# Design review: a helical minibinder against a DUF4248 domain-containing protein

The target is a DUF4248 domain-containing protein from Bacteroides.

Target sequence: MDNLKEFEEEVEERTWVINGFKTFSIVAQEYFPEYANSDAASKRMRNEIESDKLLFKEMQAAHYVHETTRLSPKQQQILFMIWGPEKIIIRYHITHK

Starting binder, a 67-residue minibinder and the first reference: SPLTPAERRTVEEAAASLLAMVQTVEAADERGEQPPPAFTPRVPPRLIPPIFARARERLPEVRAARQ

In silico complex, binder last:
């Protein structure tokens, strides 16, 4: 494995920009890269949003619906704040058990 | 492992920057405007989880202070 310092800086810059609308399926594959195709990743992402009561409430206030195909800057921010950057999930609490 | 004092300062500063980005996006949304491009702070990757945890803790307090 190469030294990751340069790689980490590139990933952070690319992963961390909110600039206009972004296609739902692209975001879904970034958060759920284990899925073979964008449709499967999108279905997983919809389920994760809609099953989390707090997240779903915030997303709905930002006009998310089940049929959403593009994420607004506000919707991207909501996900970003709750799930973190696309490769870093909310893991601070994991250190307790 | 516990954070060093320098790492704690970095976490606080980066969380503040992240909250400023949040406020920029929220203010633009309230005005019905597209926000300018927003970027996260550049920090060591191992600090990213505690930065987001800290920003989430502070978000309600920062929003209340706006009102």
């Amino acid at each position: 494995m190469d030294n990751l310092k340069e790689f980490e800086e590139e990933v952070e810059e690319r992963t961390w920009v909110i600039n206009g609308f972004k296609t739902f399926s692209i975001v879904a594959q970034e958060y759920f890269p284990e899925y073979a195709n964008s449709d499967a990743a999108s279905k997983r992402m919809r389920n994760e949003i809609e099953s989390d009561k707090l997240l779903f409430k915030e997303m709905q206030a930002a006009h998310y619906v089940h049929e959403t195909t593009r994420l607004s800057p506000k919707q991207q921010q909501i996900l970003f704040m709750i799930w973190g950057p696309e490769k870093i999930i909310i893991r601070y609490h994991i250190t307790h058990k | 492992s516990p954070l060093t004092p320098a790492e704690r300062r970095t976490v606080e500063e980066a969380a503040a920057s992240l909250l400023a980005m949040v406020q920029t996006v929220e203010a633009a949304d309230e005005r019905g405007e597209q926000p300018p491009p927003a970027f996260t702070p550049r920090v060591p990757p191992r600090l990213i989880p505690p930065i987001f945890a800290r920003a989430r803790e502070r978000l309600p307090e920062v929003r209340a202070a706006r009102q």

Nothing here was tested at the bench: the structures and every effect on binding are a model's predictions.

## Val22Ile + Phe52Leu + Ala53Glu

With these three mutations made together, binding to the target was predicted to be poorer, so the starting design stayed the reference. Phe52, on the binder's second helix, had lain against target residues Phe80, Met81, Gly84 and Pro85. Leu52 gave up all four and rested on target Trp16 instead. On the first helix, Ile22 kept Val22's contacts with target Gln77 and Met81, while residue 53 had no steady contact before or after. The likeliest weak point was the smaller, non-aromatic side chain at 52, though the variant does not isolate it.

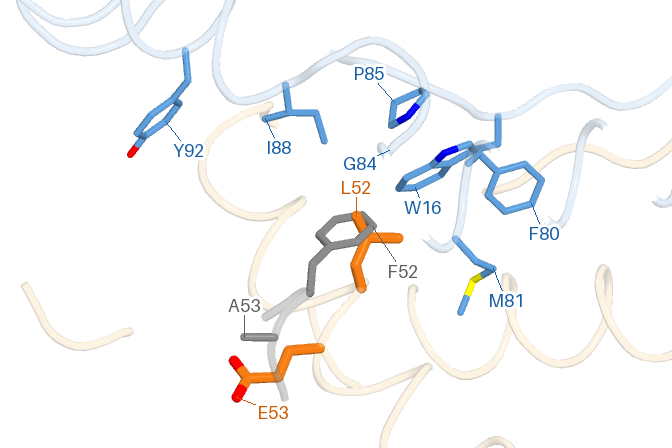
Phe52Leu and Ala53Glu, with the old side chains in gray, the new ones in orange and target residues including Phe80, Met81, Gly84 and Pro85 in blue. These views use one predicted model apiece and draw its polar contacts as dashes; the discussion ignores those that don't recur across predictions.

## Glu26Val + Pro50Asn + Phe52Leu

Of the two, the reference was predicted to be the better binder by a wide margin, and it was kept. The model could not place this variant reliably, so there are no new contacts to read. In the reference, Glu26 on the first helix lay along target Lys74, and Phe52 covered the Phe80 to Pro85 stretch of the target. Pro50, near the start of the second helix, had no steady contact. Valine cannot offer Lys74 a negative charge, which may have contributed.

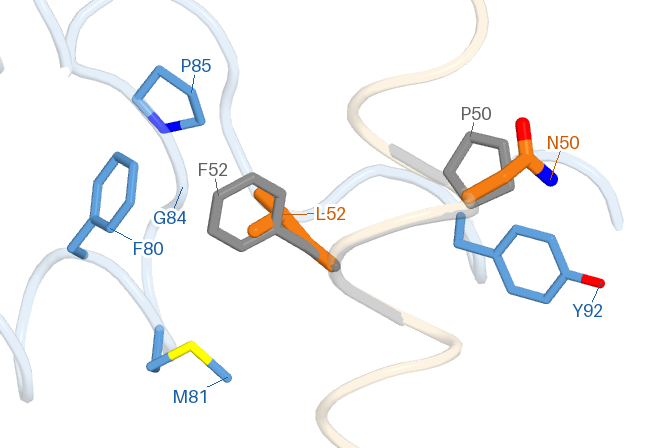
Phe52Leu and Pro50Asn, laid onto the earlier design's pose, near target residues Phe80, Met81, Gly84 and Pro85.

## Ala38Pro + Arg42Ala + Phe52Leu

With this set, the complex was predicted to be far more loosely bound, and the reference did not change. Ala38 sat on the binder's short strand and shared a backbone-to-backbone hydrogen bond with target Ile18. Arg42, in the following loop, only grazed target Glu12. Again the model gave no dependable pose for the variant. Proline lacks a backbone N–H and fits poorly in a paired strand, a plausible reason for trouble at 38, but the three mutations cannot be separated.

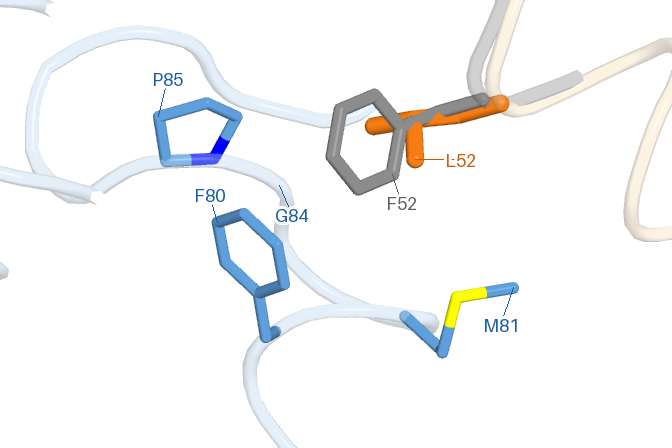
Phe52Leu, laid onto the earlier design's pose, near target residues Phe80, Met81, Gly84 and Pro85.

## Val22Leu + Arg56Met

Set against the reference, this variant was predicted to bind far less well, and it was dropped. Val22 had touched target Gln77 and Met81. Arg56, further along the second helix, had reached the backbone of target Met81 and Ile82 with side-chain hydrogen bonds. Methionine cannot make those bonds, which may have mattered here, but the new pose was too uncertain to show what replaced them, or which of the two mutations did more harm.

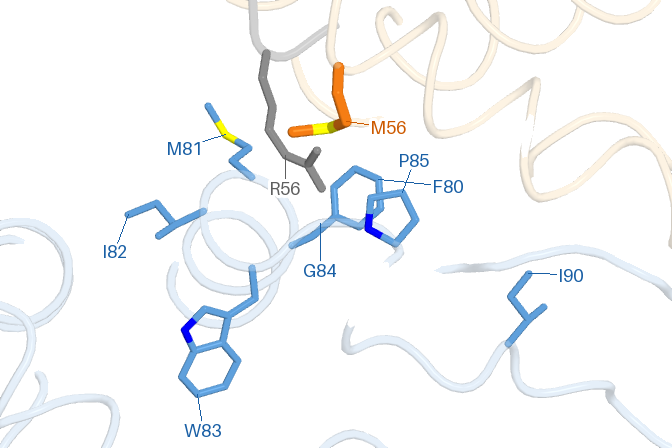
Arg56Met near target residues Met81, Ile82, Gly84 and Pro85.

## Asp29Gln + Arg42Phe

With both mutations made, binding was predicted to be much poorer, so the reference stood. Asp29, near the end of the first helix, had lain against target Lys74, and Arg42 had made only slight contact with target Glu12. Both changes removed a charge that suited its oppositely charged neighbor, which is a reasonable suspicion for the loss. The variant's pose was not reliable enough to test it.

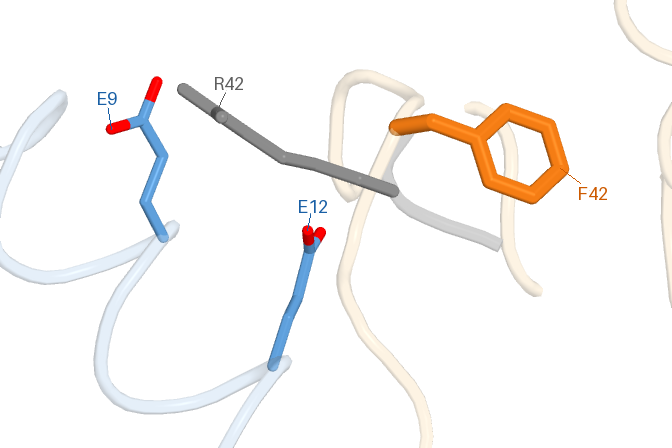
Arg42Phe, laid onto the earlier design's pose, near target residues Glu9 and Glu12.

## Ala38Val + Ile48Leu

Of the two, the variant was predicted to be the better binder, and it became the new reference. Val38 kept the strand's backbone hydrogen bond with target Ile18 and added side-chain contact with the same residue. Leu48, at the start of the second helix, kept Pro85, let go of target Ile88 and picked up target Arg14 and Trp16. Arg56 also gained a salt bridge with target Glu86. The larger side chain at 38 probably buried more apolar surface, but credit has to be shared between the two mutations.

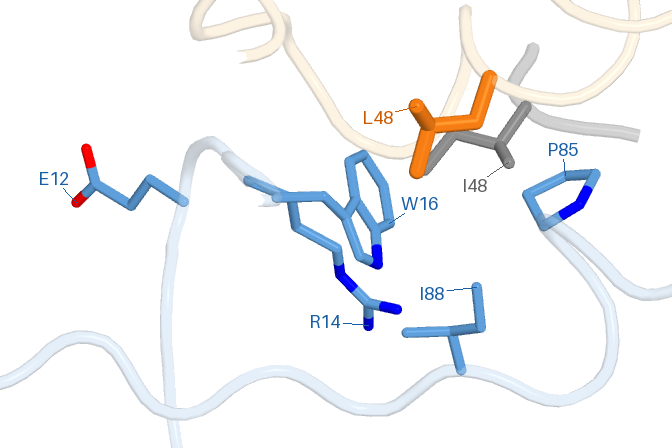
Ile48Leu near target residues Arg14, Trp16, Pro85 and Ile88.

## Gln34Leu + Pro49Asp

With this pair, the complex was predicted to be more loosely bound, and the reference was kept. Gln34, in the loop before the strand, had brushed target Gly20 and Phe21, and Pro49 had brushed Pro85. Neither replacement held a steady contact. The whole pose moved: the strand's backbone bond between Val38 and target Ile18 was lost, as were the contacts of Pro35 with Pro73 and of Pro37 with Asn19. Leu48 and Phe52 gained target Ile88, which evidently did not make up for it. An acidic side chain is a poor match for the apolar surface around Pro85, one possible cause of the shift.

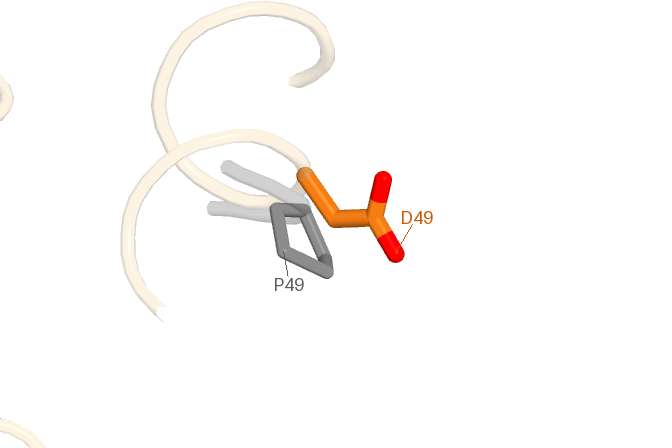
Pro49Asp, with the old binder laid onto the new pose; no target residue is close enough to be drawn.

## Met21Ile + Asp29His + Arg42Gln + Phe52Leu

This variant was set against the reference and predicted to be far inferior, so nothing was carried forward. Four contact positions changed at once. Met21 had rested on target Phe80, Asp29 on Lys74, Arg42 on Glu13, and Phe52 on Phe80, Gly84 and Pro85. The model found no trustworthy placement for the replacements. Less bulk against Phe80 and less charge pairing at the edges would fit the result, but no single mutation can be blamed.

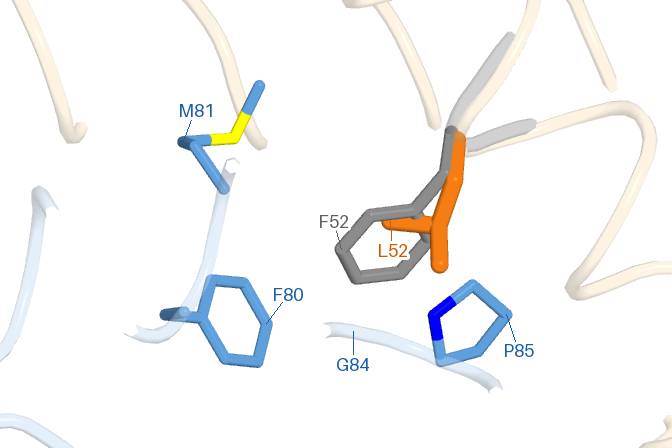
Phe52Leu, laid onto the earlier design's pose, near target residues Phe80, Met81, Gly84 and Pro85.

## Met21Phe + Pro37Ala + Thr40Ser

With these mutations made, binding was predicted to be better, and the variant became the reference. Phe21 kept target Phe80 and added Ile18. The strand pairing moved along: Ala37 now shared the backbone hydrogen bond with Ile18 that Val38 had held, and Phe39 formed one with Trp16. Thr40 had bonded with Thr15 and Trp16; Ser40 bonded instead with target Glu13 and Thr15. An aromatic ring facing Phe80 is a sensible fit for this apolar patch, though the gain belongs to the set as a whole.

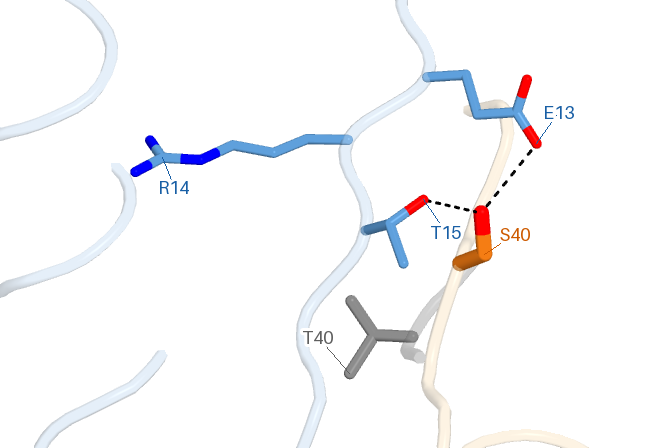
Thr40Ser, with the old binder laid onto the new pose, near target residues Glu13, Arg14 and Thr15.

## Ala16Asp + Ala20Gly + Glu26Asp + Pro36Asn

Of the two, the variant was predicted to be the better binder, and it took over as the reference. Asp26 formed a salt bridge with target Lys74 and a hydrogen bond to Gln77, where Glu26 had only lain against Lys74. Residues 16 and 20 had no steady target contact before or after, and residue 36 made only slight contact with Ile18 and Asn19 in both designs. Elsewhere, the Gln34 side chain gained a hydrogen bond to the backbone of target Asn19. The charge pairing at 26 is the clearest visible gain, but it was not tested alone.

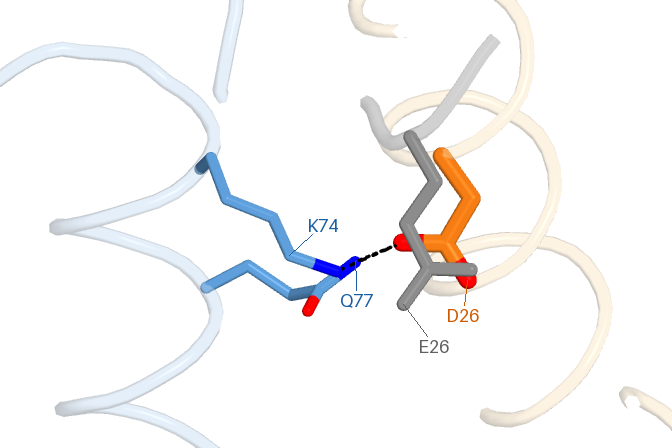
Glu26Asp near target residues Lys74 and Gln77.

## Val38Thr + Ser40Thr + Ala55Gly

With these three, the complex was predicted to be about as tightly bound as before, and the reference was kept. Thr38 still lay on target Val17, as Val38 had. Thr40 kept its hydrogen bond to target Thr15 but only touched Glu13, where Ser40 had also bonded to it. Residue 55, on the second helix, grazed Met81 either way. Valine and threonine are close in size and shape, which may be why the strand tolerated the swap.

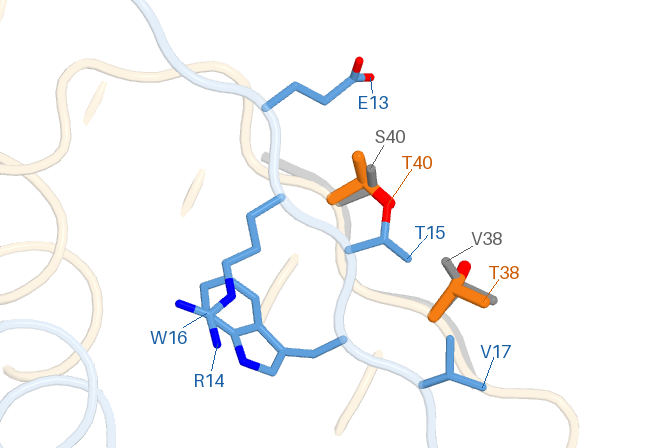
Ser40Thr and Val38Thr near target residues Glu13, Thr15, Trp16 and Val17.

## Gln34Ile + Ala37Glu + Phe52Ser

The variant was set against the reference, and its binding was predicted to be far inferior; the reference stood. Ser52 kept Pro85 and gained a hydrogen bond to target Glu86, but lost Phe80 and Gly84. Ile34 lost the bond to the backbone of Asn19. Glu37 kept its backbone bond with Ile18, and Pro35 gained one with Gly20. A small polar side chain cannot cover the apolar surface that Phe52 did, a likely part of the loss.

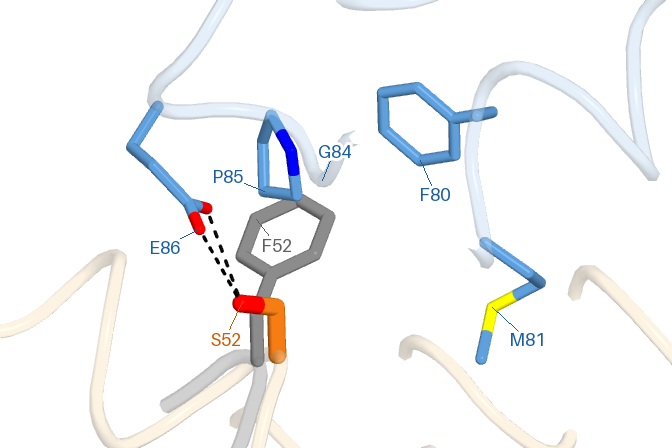
Phe52Ser near target residues Phe80, Gly84, Pro85 and Glu86.

## Glu7Asp + Val43Ala + Arg56Glu

With this set, binding was predicted to be comparable, so the reference did not change. That was despite visible losses. Asp7, on the first helix, no longer reached target Phe7; Ala43, in the loop after the strand, lost its backbone hydrogen bond with Glu12; and Glu56 kept contact with Met81 but not Arg56's hydrogen bonds or its salt bridge with Glu86. Leu48 regained Ile88. The contacts do not explain why so little changed overall.

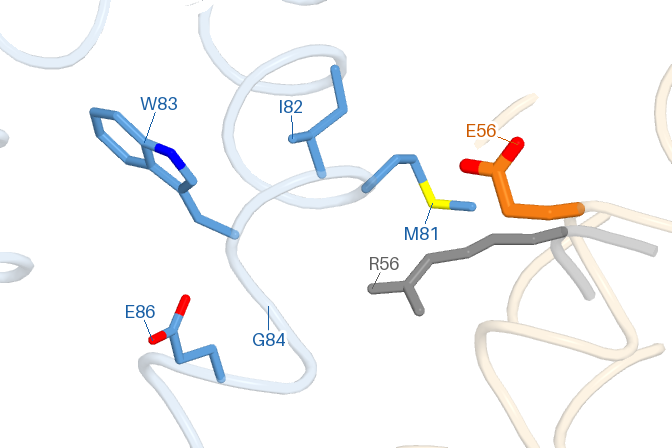
Arg56Glu near target residues Met81, Ile82, Gly84 and Glu86.

## Pro45Arg + Arg56Val + Leu59Val

Of the two, neither was predicted to be the better binder, and the reference was retained. Arg45, at the start of the second helix, formed salt bridges with target Glu12 and Glu86 and a hydrogen bond to His93, but it also came close to the like-charged Arg14. Val56 kept only Met81 from Arg56's contacts, and residue 59 grazed Met81 in both designs. The new charge pairs at 45 may have offset those lost at 56.

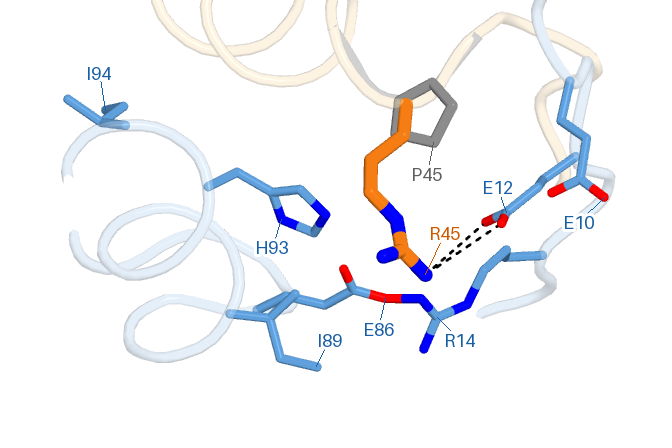
Pro45Arg near target residues Glu12, Arg14, Glu86 and His93.

## Ala37Leu + Phe52Val

With both mutations, the complex was predicted to be far more loosely bound, and the reference was kept. Val52 held on to Pro85 but lost Phe80 and Gly84. Leu37 kept the backbone bond with Ile18, yet contacts around it changed: Phe21 came away from Phe80, Val25 from Ile18, and Gln34 lost its hydrogen bond to Asn19. Valine is too small to fill the space of a phenylalanine, which probably contributed, alongside any effect of the bulkier residue 37.

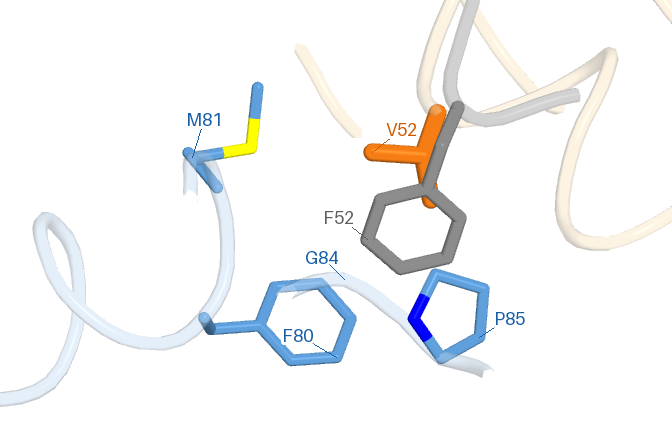
Phe52Val near target residues Phe80, Met81, Gly84 and Pro85.

## Pro35Gln + Arg42Phe + Arg56Phe

This variant was set against the reference and predicted to bind far less well, so it was not carried forward. Gln35 barely met target Ile18 and Asn19 and lost Pro73, which Pro35 had covered. Gln34 beside it lost its contacts with Asn19. Phe42 actually touched more of the target, adding Val11 and Glu12 to Glu13, while Phe56 kept Ile82 without Arg56's hydrogen bonds or salt bridge. The weakened loop around 34 and 35 is a plausible cause, but not an isolated one.

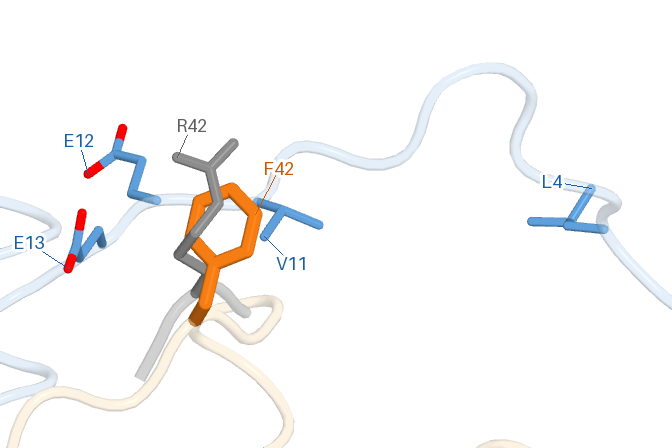
Arg42Phe near target residues Leu4, Val11, Glu12 and Glu13.

## Arg9His + Phe21Trp + Asp26Asn

With these mutations made, binding was predicted to be poorer, and the reference stayed in place. Trp21 kept Ile18 and Phe80 and added Gln77, so the larger ring did not lack contacts. Asn26 still hydrogen-bonded to Lys74 and Gln77, but being neutral it could not keep the salt bridge with Lys74, a likely cost. Arg56 also lost its salt bridge with Glu86. Residue 9 had no steady contact in either design.

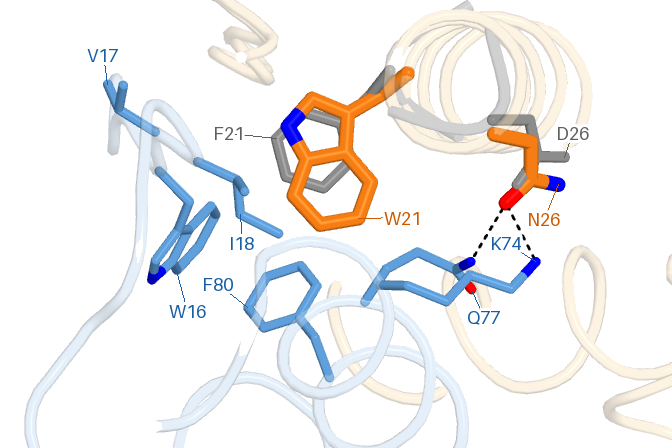
Phe21Trp and Asp26Asn near target residues Ile18, Lys74, Gln77 and Phe80.

## Glu13Lys + Leu18Phe + Pro35Val + Phe39Leu

Of the two, the reference was predicted to be much the better binder, and it was kept. Phe18, on the first helix, kept Phe80 but lost Met81. Val35 gained a backbone bond with Gly20 but lost Asn19, and Gln34 lost its contacts with Asn19 and Gly20. Leu39 kept every listed contact with Trp16 and Phe80, though without an aromatic ring to set against them. Residue 13 had no steady contact. The contacts alone do not account for so large a drop.

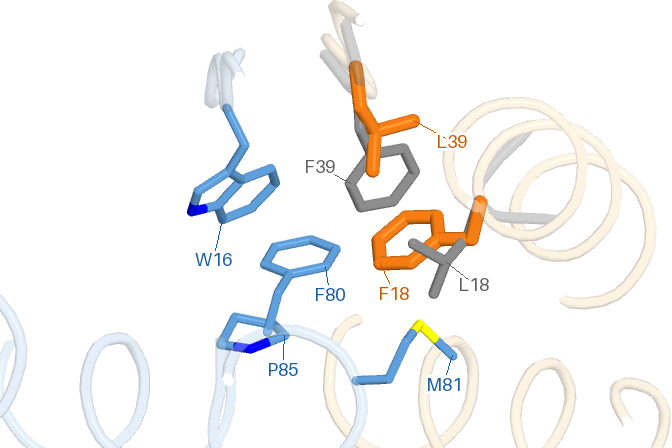
Phe39Leu and Leu18Phe near target residues Trp16, Phe80, Met81 and Pro85.

## Val38Asn + Phe39Asn + Val43Arg

With this set, the complex was predicted to be far more loosely bound, and the reference stood. Val38 had covered target Val17, Phe39 had covered Trp16 and Phe80, and Val43 had shared a backbone bond with Glu12. No dependable pose emerged for the variant. Two polar asparagines in place of apolar strand residues would be expected to suit this surface badly, but the share owed to each mutation is unknown.

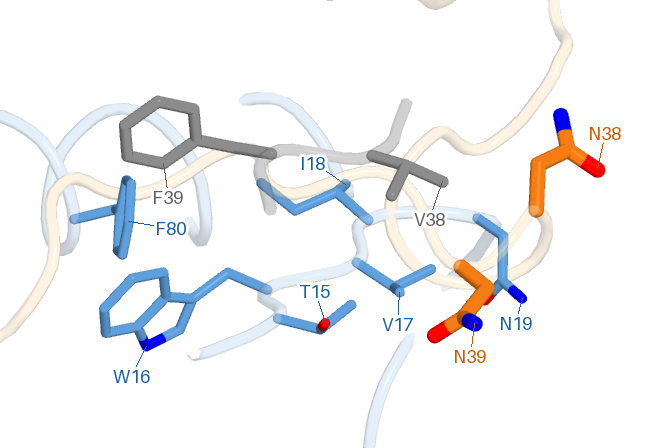
Phe39Asn and Val38Asn, laid onto the earlier design's pose, near target residues Trp16, Val17, Ile18 and Phe80.

## The best design

The best design was the variant that introduced Ala16Asp + Ala20Gly + Glu26Asp + Pro36Asn. It also carries Ala38Val + Ile48Leu and Met21Phe + Pro37Ala + Thr40Ser from the earlier references. It was predicted to bind far better than the starting design.

Best binder sequence: SPLTPAERRTVEEAADSLLGFVQTVDAADERGEQPNAVFSPRVPPRLLPPIFARARERLPEVRAARQ

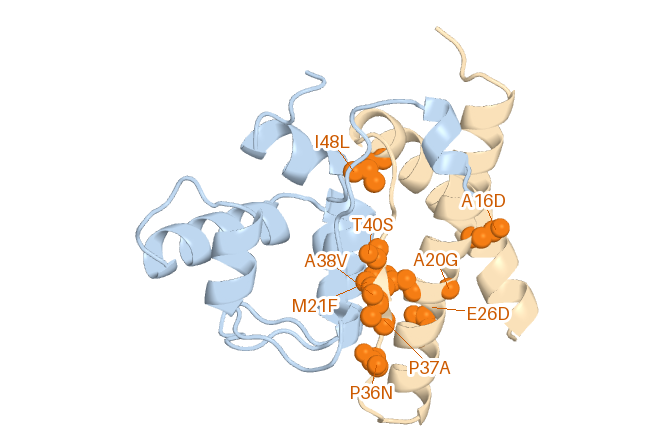
The whole complex, with the target in pale blue, the binder in pale orange and the side chains that differ from the start as orange spheres.

## What this target wants from a binder

The predictions favor an apolar, largely aromatic core against target Phe80, Trp16, Ile18 and Pro85. Binder position 52 should stay phenylalanine: leucine, serine and valine there all appeared in weaker variants, always with other mutations. Phe39 looks similar, since leucine and asparagine both came with large predicted losses. At 21, phenylalanine was in a winning set, while isoleucine and tryptophan were in losing ones.

The strand needs backbone pairing with target Trp16 and Ile18. Small or beta-branched residues suit it: alanine at 37, and valine or threonine at 38. Proline or asparagine at 38 is best avoided, as are glutamate and leucine at 37, though Phe52 was also changed in both of those cases. In the loop before the strand, Gln34 and Pro35 are best kept, since every set that replaced either was predicted to be weaker.

Target Lys74 calls for negative charge from the first helix. Aspartate at 26 is favored over neutral asparagine or valine, and Asp29 is best left alone. Arg42, near the target's acidic stretch around Glu12 and Glu13, was replaced only in variants with large predicted losses, so its own importance remains uncertain.

Position 56 is more forgiving than its contacts suggest: glutamate and valine appeared in variants that held level, methionine and phenylalanine in ones that fell far. Positions 7, 45, 55 and 59 also took the mutations tried without a predicted net change, as did 43 with alanine, though not in the set with arginine. Those are reasonable places to explore next, ideally one mutation at a time, because almost every lesson here comes from mutations made together.